Researcher: The target is a 3'-5' exonuclease from Amycolatopsis: MEADLLNVVDVEATCWEKQPPPGQASEIIEIGLTVVDLRAGERVAKHRILVRPARSEVSPFCTELTGLTQSEVDGGLSFQEACRTLAVRHRTAELPWASWGDYDRNQFARQCRHTGTEYPFTGQHTNAKVAFTAACGLRRRPGMAQALAVAGLPLEGRHHRGDDDAWNIAALVLEIAKRGAWPRG

The starting minibinder is: MDKYTRELYEKAKKILLDRKKNPIPQTKEEEETFELFYRAYKKGGLNNADFLLYILKKLSKIFPIDI

The two are predicted to dock like this:
Amino acid sequence: MEADLLNVVDVEATCWEKQPPPGQASEIIEIGLTVVDLRAGERVAKHRILVRPARSEVSPFCTELTGLTQSEVDGGLSFQEACRTLAVRHRTAELPWASWGDYDRNQFARQCRHTGTEYPFTGQHTNAKVAFTAACGLRRRPGMAQALAVAGLPLEGRHHRGDDDAWNIAALVLEIAKRGAWPRG
Amino acid sequence: MDKYTRELYEKAKKILLDRKKNPIPQTKEEEETFELFYRAYKKGGLNNADFLLYILKKLSKIFPIDI
């Protein structure tokens, strides 16, 4: 029987305290990916991919928020290389995936369109924030930290690291699955 | 600014202004994150649609937001 794998994704992107400079827009600079084995009920891999922005720079504000520096992201993969890595090494075009909210899916779609990059994910995407809200009978969709508290789970690692955020979101996915509420496709 | 972007902006603005009026105990990291977004609000950064959506994602880690 094949493993029941799910890719849980969280991204960081270039951003500004004021208007972006002319010709610049938000670009992904960090991809956090945690692989969940839904059958075994555990998180089985944790990955971090740094991505070099092509048309924007890491502002001082972006560094304050994310902890990522221009020097770090300059050593990363191009966006096209990062998407190829996702598809080839992490089977993102074959496996279902999830994120906390819709931003990550929408940012990938926007950036793939603007750069002419082949979209690396299947259309089988779950908004884990929505699924958690329903599974726990909540009136409002919680933020990640609030959801962890509701579930009685610790916040692991550092805030604003994409890989740590994906890891914590994956713990929430497993909680939804334990309650028999994770959508199966 | 289109209608959808303005609605998101007003939601973010309300969150930031309400927090400023009614300070609560928070971790140092949470307070630092709030101050960064409040500073961006004051400097007009939140009127860019791409950044606004990204900021609302980041705020959702502290506050309940339907994004």

All structures and binding effects discussed here are computed predictions rather than measurements.

What does Thr33Ile + Gly45Arg do to the binder?

Modeller: The modelled interface deteriorates. In helix 2, Ile33 trades a hydrogen bond to the target's His160 for packing there and on Leu65. In the following loop, Arg45 replaces a backbone hydrogen bond to the target's Glu17 with a salt bridge, but lies near its positive Lys18. Repulsion may contribute, though either swap could be responsible. The starting design remains the template.

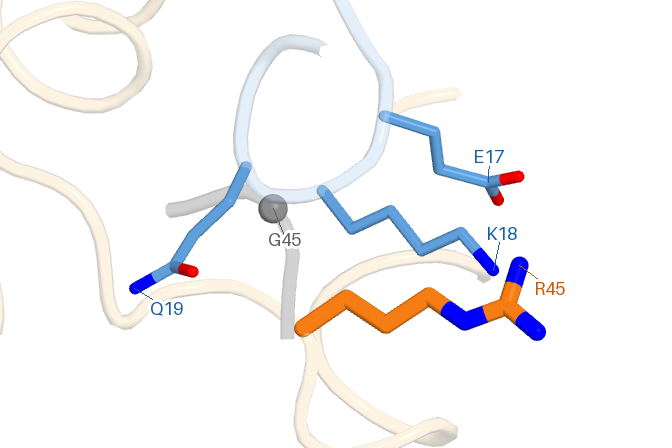
Gly45Arg beside the target's Glu17, Lys18 and Gln19, with the old side chain gray, the new one orange and target residues blue. Only one of the repeated predictions is pictured each time, with dashes for its possible hydrogen bonds; some don't hold up in repeat predictions, and the text doesn't count them.

Researcher: How about Lys57Tyr + Asp66Gln?

Modeller: The pair is computed to be strongly unfavorable, and no reliable binding arrangement emerges. Lys57, in helix 3, forms salt bridges with the target's Asp10 and Asp104, whereas Asp66 only grazes its Arg141. Putting a bulky, neutral ring into that acidic site is the likelier cause, but the swaps are not separated.

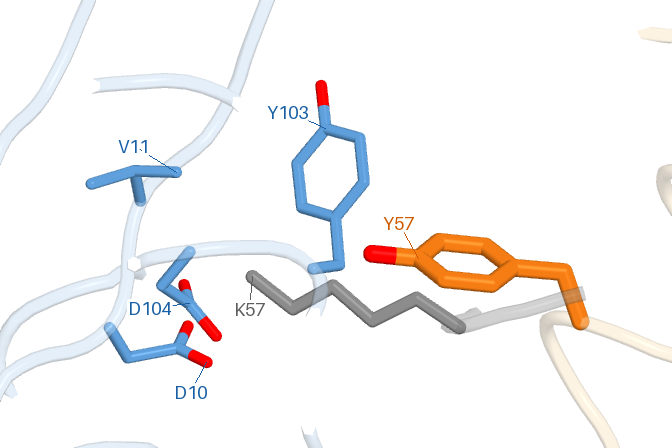
Lys57Tyr laid onto the earlier pose, with the target's Asp10, Val11, Tyr103 and Asp104.

Researcher: And Gly44Asn + Pro64His?

Modeller: This design comes out far behind in the prediction, again without a trustworthy placement. Both original loop residues hardly reach the target, so contacts don't explain it. Glycine's flexibility or proline's rigidity may help shape the binder.

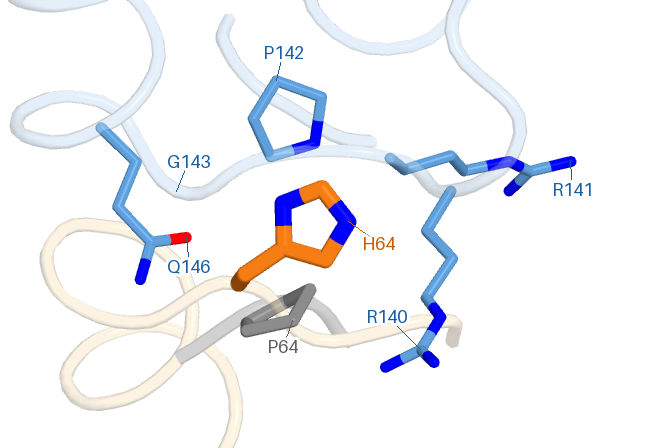
Pro64His near the target's Arg140, Arg141, Gly143 and Gln146.

Researcher: What about Ile67Leu, at the binder's C-terminus?

Modeller: It is predicted to be neutral. The residue's backbone hydrogen bond moves from the target's Lys129 to Arg141, an interaction that needs no particular side chain. The template stays.

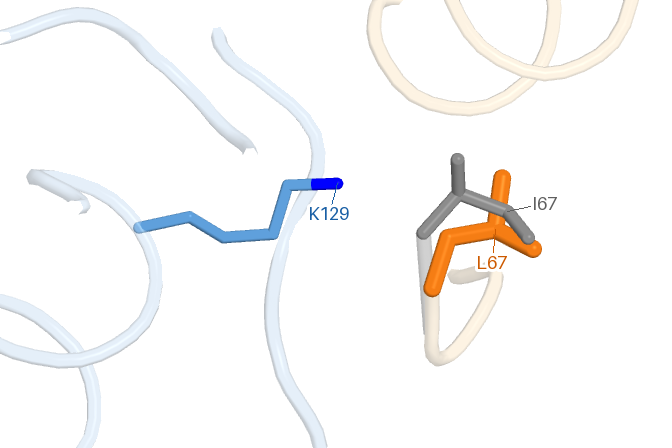
Ile67Leu with the target's Lys129.

Researcher: How does Lys58His fare, in helix 3?

Modeller: It comes out behind in the prediction. Lys58 forms a salt bridge with the target's Glu12, packs on Leu65 and hydrogen-bonds to His160. Histidine still meets Glu12 and Leu65, but loses the salt bridge and the His160 contact, and the binder shifts. Being shorter and mostly uncharged, it probably cannot do lysine's job.

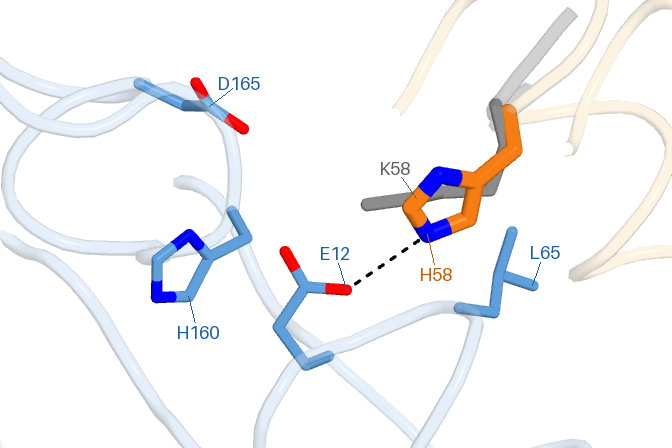
Lys58His among the target's Glu12, Leu65, His160 and Asp165.

Researcher: What happens with Gly45Ala + Phe51Asn?

Modeller: The modelled interface improves greatly, and this becomes the template. Ala45 packs on the target's Glu17 in place of glycine's backbone hydrogen bond. In helix 3, Phe51 lay against the target's Cys15, Trp16 and Phe61; Asn51 keeps the Trp16 packing and hydrogen-bonds to the backbone of Trp16 and Lys18. The binder's Asp50 also switches from the target's Arg110 to Ser26. An amide plausibly suits this loop's available backbone groups better than a ring does, though neither swap can claim the gain alone.

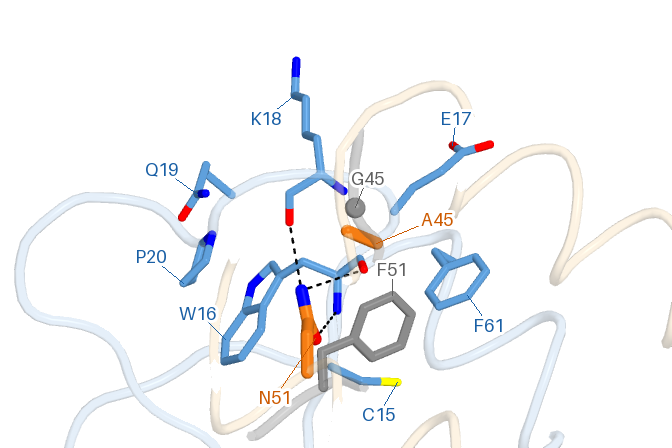
Phe51Asn and Gly45Ala beside the target's Cys15, Trp16, Glu17, Lys18 and Phe61.

Researcher: What does Glu30Asp + Ile67Glu do on that template?

Modeller: The prediction is essentially unchanged. Position 30, in helix 2, only brushes the target's Ala145 either way. Glu67 gains a salt bridge with the target's Lys129 but sits near its Asp102, so attraction and repulsion may cancel.

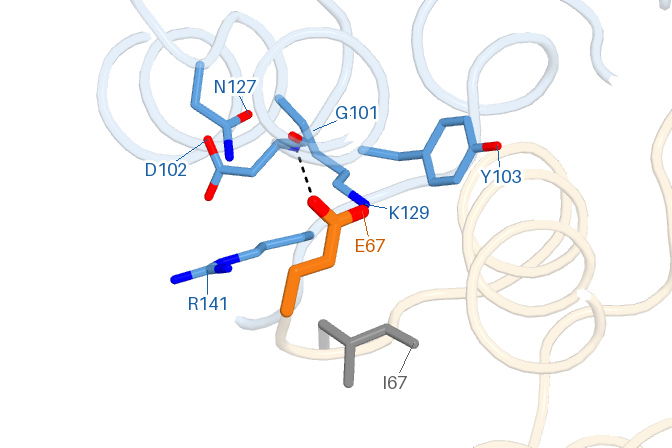
Ile67Glu near the target's Asp102, Lys129 and Arg141.

Researcher: And Ala49Leu + Ile67Glu?

Modeller: That pair is also predicted to be neutral. Position 49, in helix 3, has no lasting contact with the target as either residue. Glu67 now rests against the target's Arg141, without the Lys129 salt bridge.

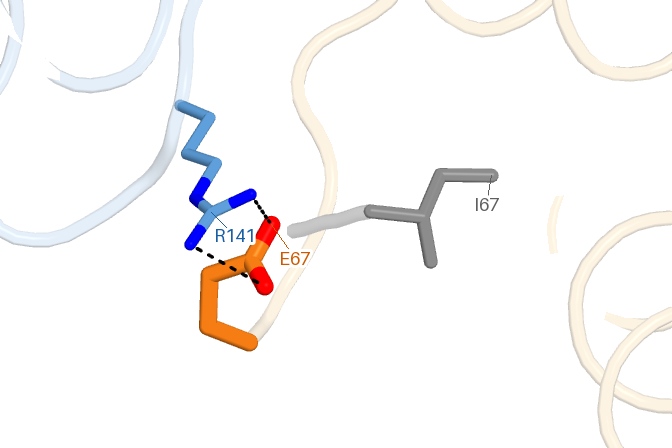
Ile67Glu near the target's Arg141, with the old binder laid onto the new pose.

Researcher: What about Glu30Asp alone?

Modeller: It comes out level in the prediction. The shorter acid still just skims the target's Ala145. The binder's Thr33 regains a hydrogen bond to the target's His160, with no evident benefit.

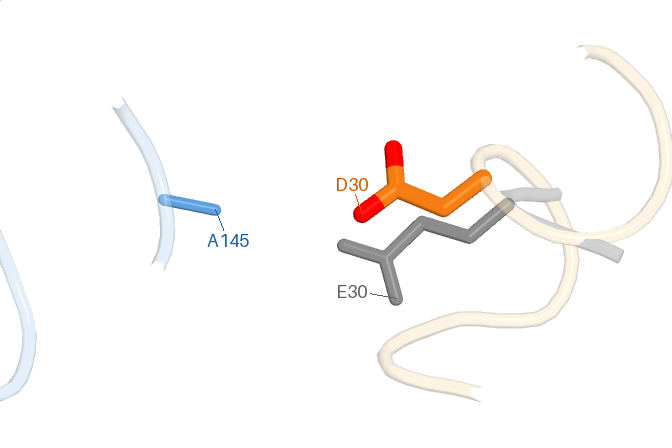
Glu30Asp with the target's Ala145.

Researcher: And Ile67Glu alone?

Modeller: The modelled interface neither improves nor deteriorates. Glu67 gives up the backbone hydrogen bond to the target's Lys129 and scarcely meets Arg141. Its changing contacts across designs suggest a loosely held tail, so none of these swaps is kept.

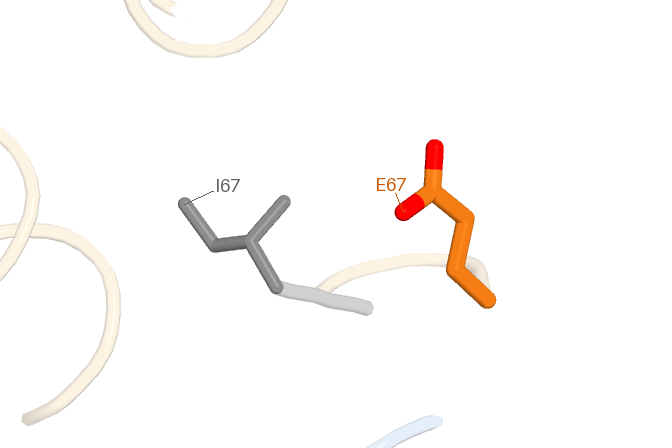
Ile67Glu with the old binder laid onto the new pose and no target residue near enough to draw.

Researcher: What does Leu36Glu do, in helix 2?

Modeller: It is predicted to be deleterious. Leucine packs on the target's Phe61, Glu64 and Leu65, while glutamate keeps only Glu64, whose negative charge it shares. The binder's Arg39 also loses its salt bridge to that residue. Lost hydrophobic packing and charge repulsion probably both count.

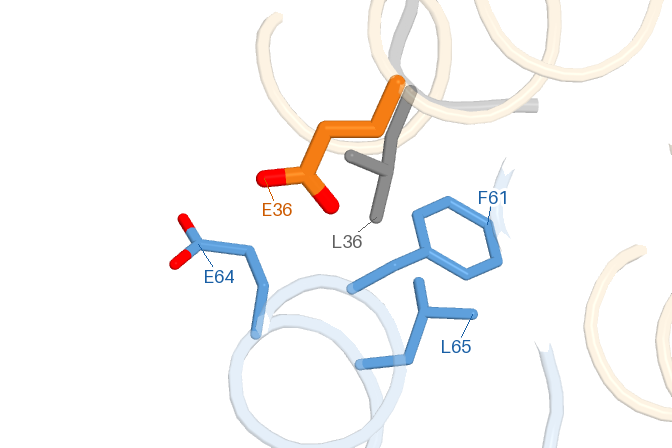
Leu36Glu facing the target's Phe61, Glu64 and Leu65.

Researcher: How about Gln26Tyr + Ile67Glu?

Modeller: These are computed to make no real difference. Loop position 26 has no persistent target contact, even with an aromatic ring, and Glu67 is again at the very edge of the target's Arg141.

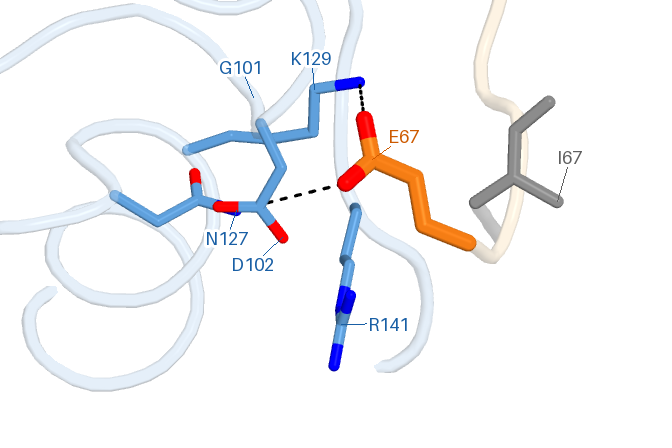
Ile67Glu with the target's Asp102, Asn127, Lys129 and Arg141.

Researcher: And Asp18Glu + Lys43Asn?

Modeller: The design ties with the template in the prediction. Position 18, in helix 1, stays clear of the target. In helix 2, Asn43 replaces lysine's salt bridge to the target's Glu17 with a hydrogen bond and packs on Glu17 and Lys18. A neutral polar group seems sufficient here.

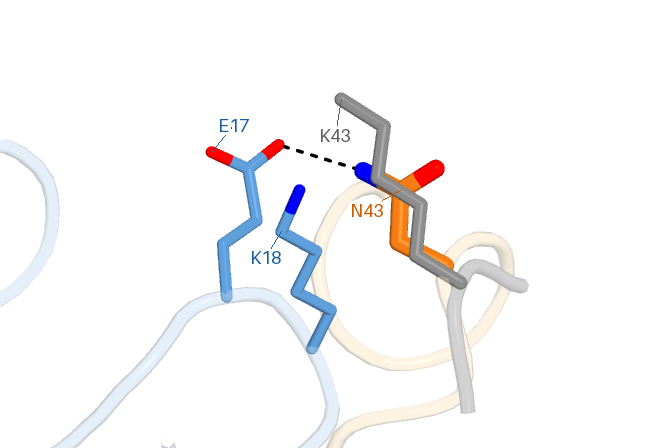
Lys43Asn beside the target's Glu17 and Lys18.

Researcher: What happens with Leu53Asn, in helix 3?

Modeller: The swap is predicted to be neutral. Asparagine rests on the target's Tyr103 as leucine does, which suggests this contact needn't be hydrophobic.

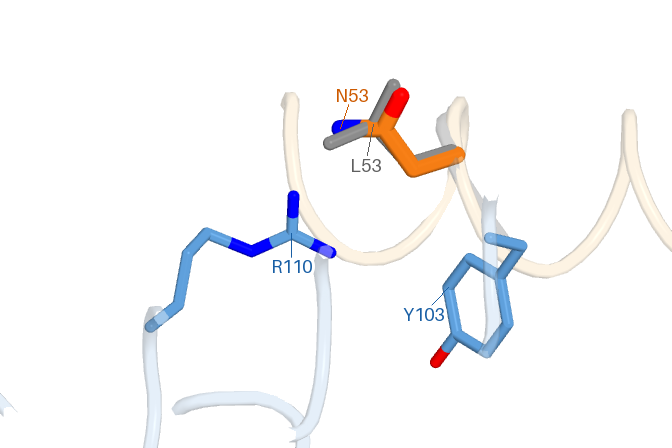
Leu53Asn with the target's Tyr103 and Arg110.

Researcher: What about Leu53Phe + Lys61Arg?

Modeller: The modelled interface holds steady. Phe53 reaches the target's Arg110 as well as Tyr103. Arg61, in helix 3, preserves lysine's salt bridges to the target's Asp10 and Asp165 and adds packing on Trp100 and Met144. Keeping the charge may be what matters, since the extra packing brings no apparent gain.

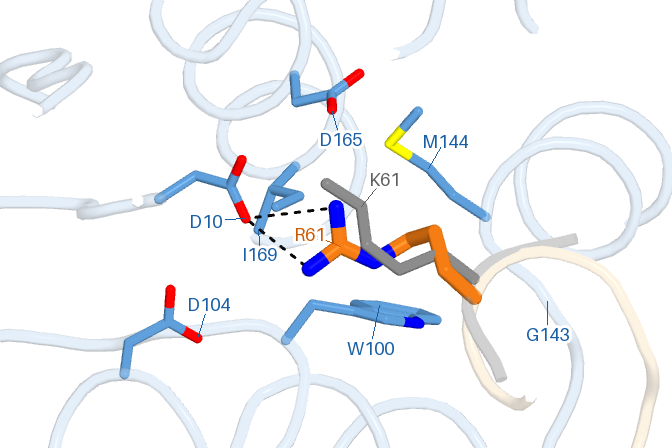
Lys61Arg among the target's Asp10, Trp100, Met144 and Asp165.

Researcher: And Ala45Ser + Lys58Arg?

Modeller: This comes out even in the prediction, so the template stands. Ser45 still packs on the target's Glu17 and adds hydrogen bonds to the backbone there and at Trp16. Arg58 retains the salt bridge to the target's Glu12 and the contacts with Leu65 and His160. Set beside histidine, that supports a need for a long, positive side chain.

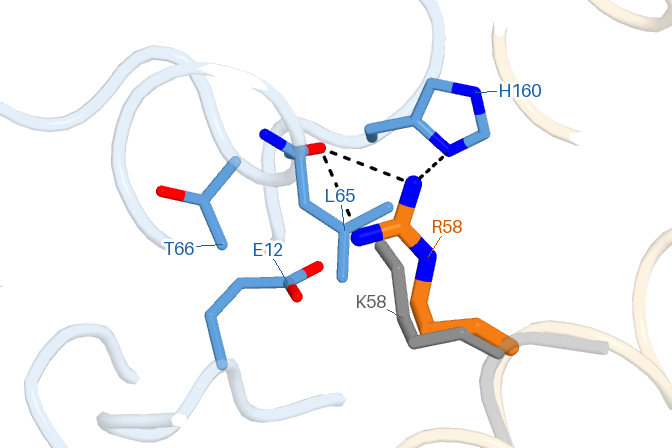
Lys58Arg with the target's Glu12, Leu65, Thr66 and His160.

Researcher: How does Phe37Leu fare, in helix 2?

Modeller: It is computed to be favorable and becomes the template. Both residues pack on the target's Leu65, so the direct contact doesn't explain the gain. Elsewhere, the binder's Lys43 now packs on the target's Lys18, and Gly44's backbone hydrogen-bonds to Gln19. The smaller side chain may let the helix settle better, though those contacts also appear in neutral designs.

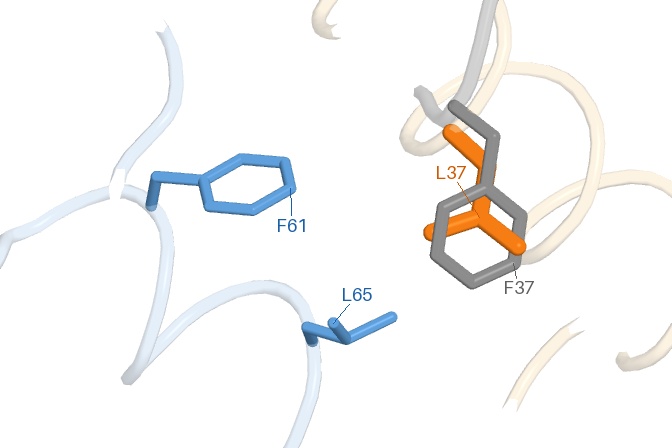
Phe37Leu beside the target's Phe61 and Leu65.

Researcher: What does Glu30Tyr + Asn48Asp do?

Modeller: The modelled interface deteriorates sharply. Tyr30 loses the faint contact with the target's Ala145, and Asp48, in the loop before helix 3, loses asparagine's packing on the target's Pro20. The binder shifts, taking Leu36 and Leu37 off the target's Leu65 while helix 1 moves in. The added bulk or the relocated charge could be responsible.

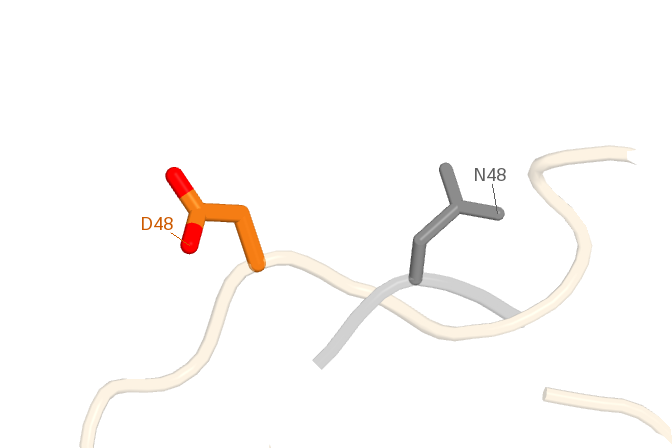
Asn48Asp with the old binder laid onto the new pose and no target residue near enough to draw.

Researcher: Which design is best overall?

Modeller: The one carrying Phe37Leu + Gly45Ala + Phe51Asn. It comes out far ahead of the start in the prediction, with a confidently modelled interface.

Its sequence is: MDKYTRELYEKAKKILLDRKKNPIPQTKEEEETFELLYRAYKKGALNNADNLLYILKKLSKIFPIDI

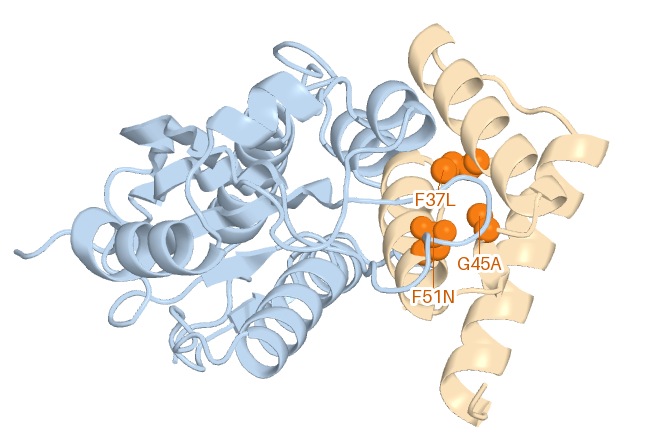
The whole final complex, with the target pale blue, the binder pale orange and side chains that differ from the start as orange spheres.

Researcher: So what does this target want from a binder?

Modeller: The predictions favor long, positive side chains at binder positions 57, 58 and 61, facing the target's Asp10, Glu12, Asp104 and Asp165. Lysine serves at each, and arginine appears tolerated at 58 and 61. The binder's Tyr54 stays throughout, hydrogen-bonding to the target's Glu12 and packing between Leu65 and Tyr103, though it is never varied.

They also favor leucines at binder positions 36 and 37 against the target's Leu65. Along the target's loop from Trp16 to Lys18, they favor a small residue at 45 together with asparagine at 51. Binder positions 43, 53 and 67 look permissive, and extra contacts there bring no predicted gain.

The swaps to avoid are glutamate at 36 and histidine at 58. Because their evidence comes from pairs, Thr33Ile, Gly45Arg, Lys57Tyr, Asp66Gln, Glu30Tyr and Asn48Asp call for caution, and the binder's Gly44 and Pro64 are safest left in place.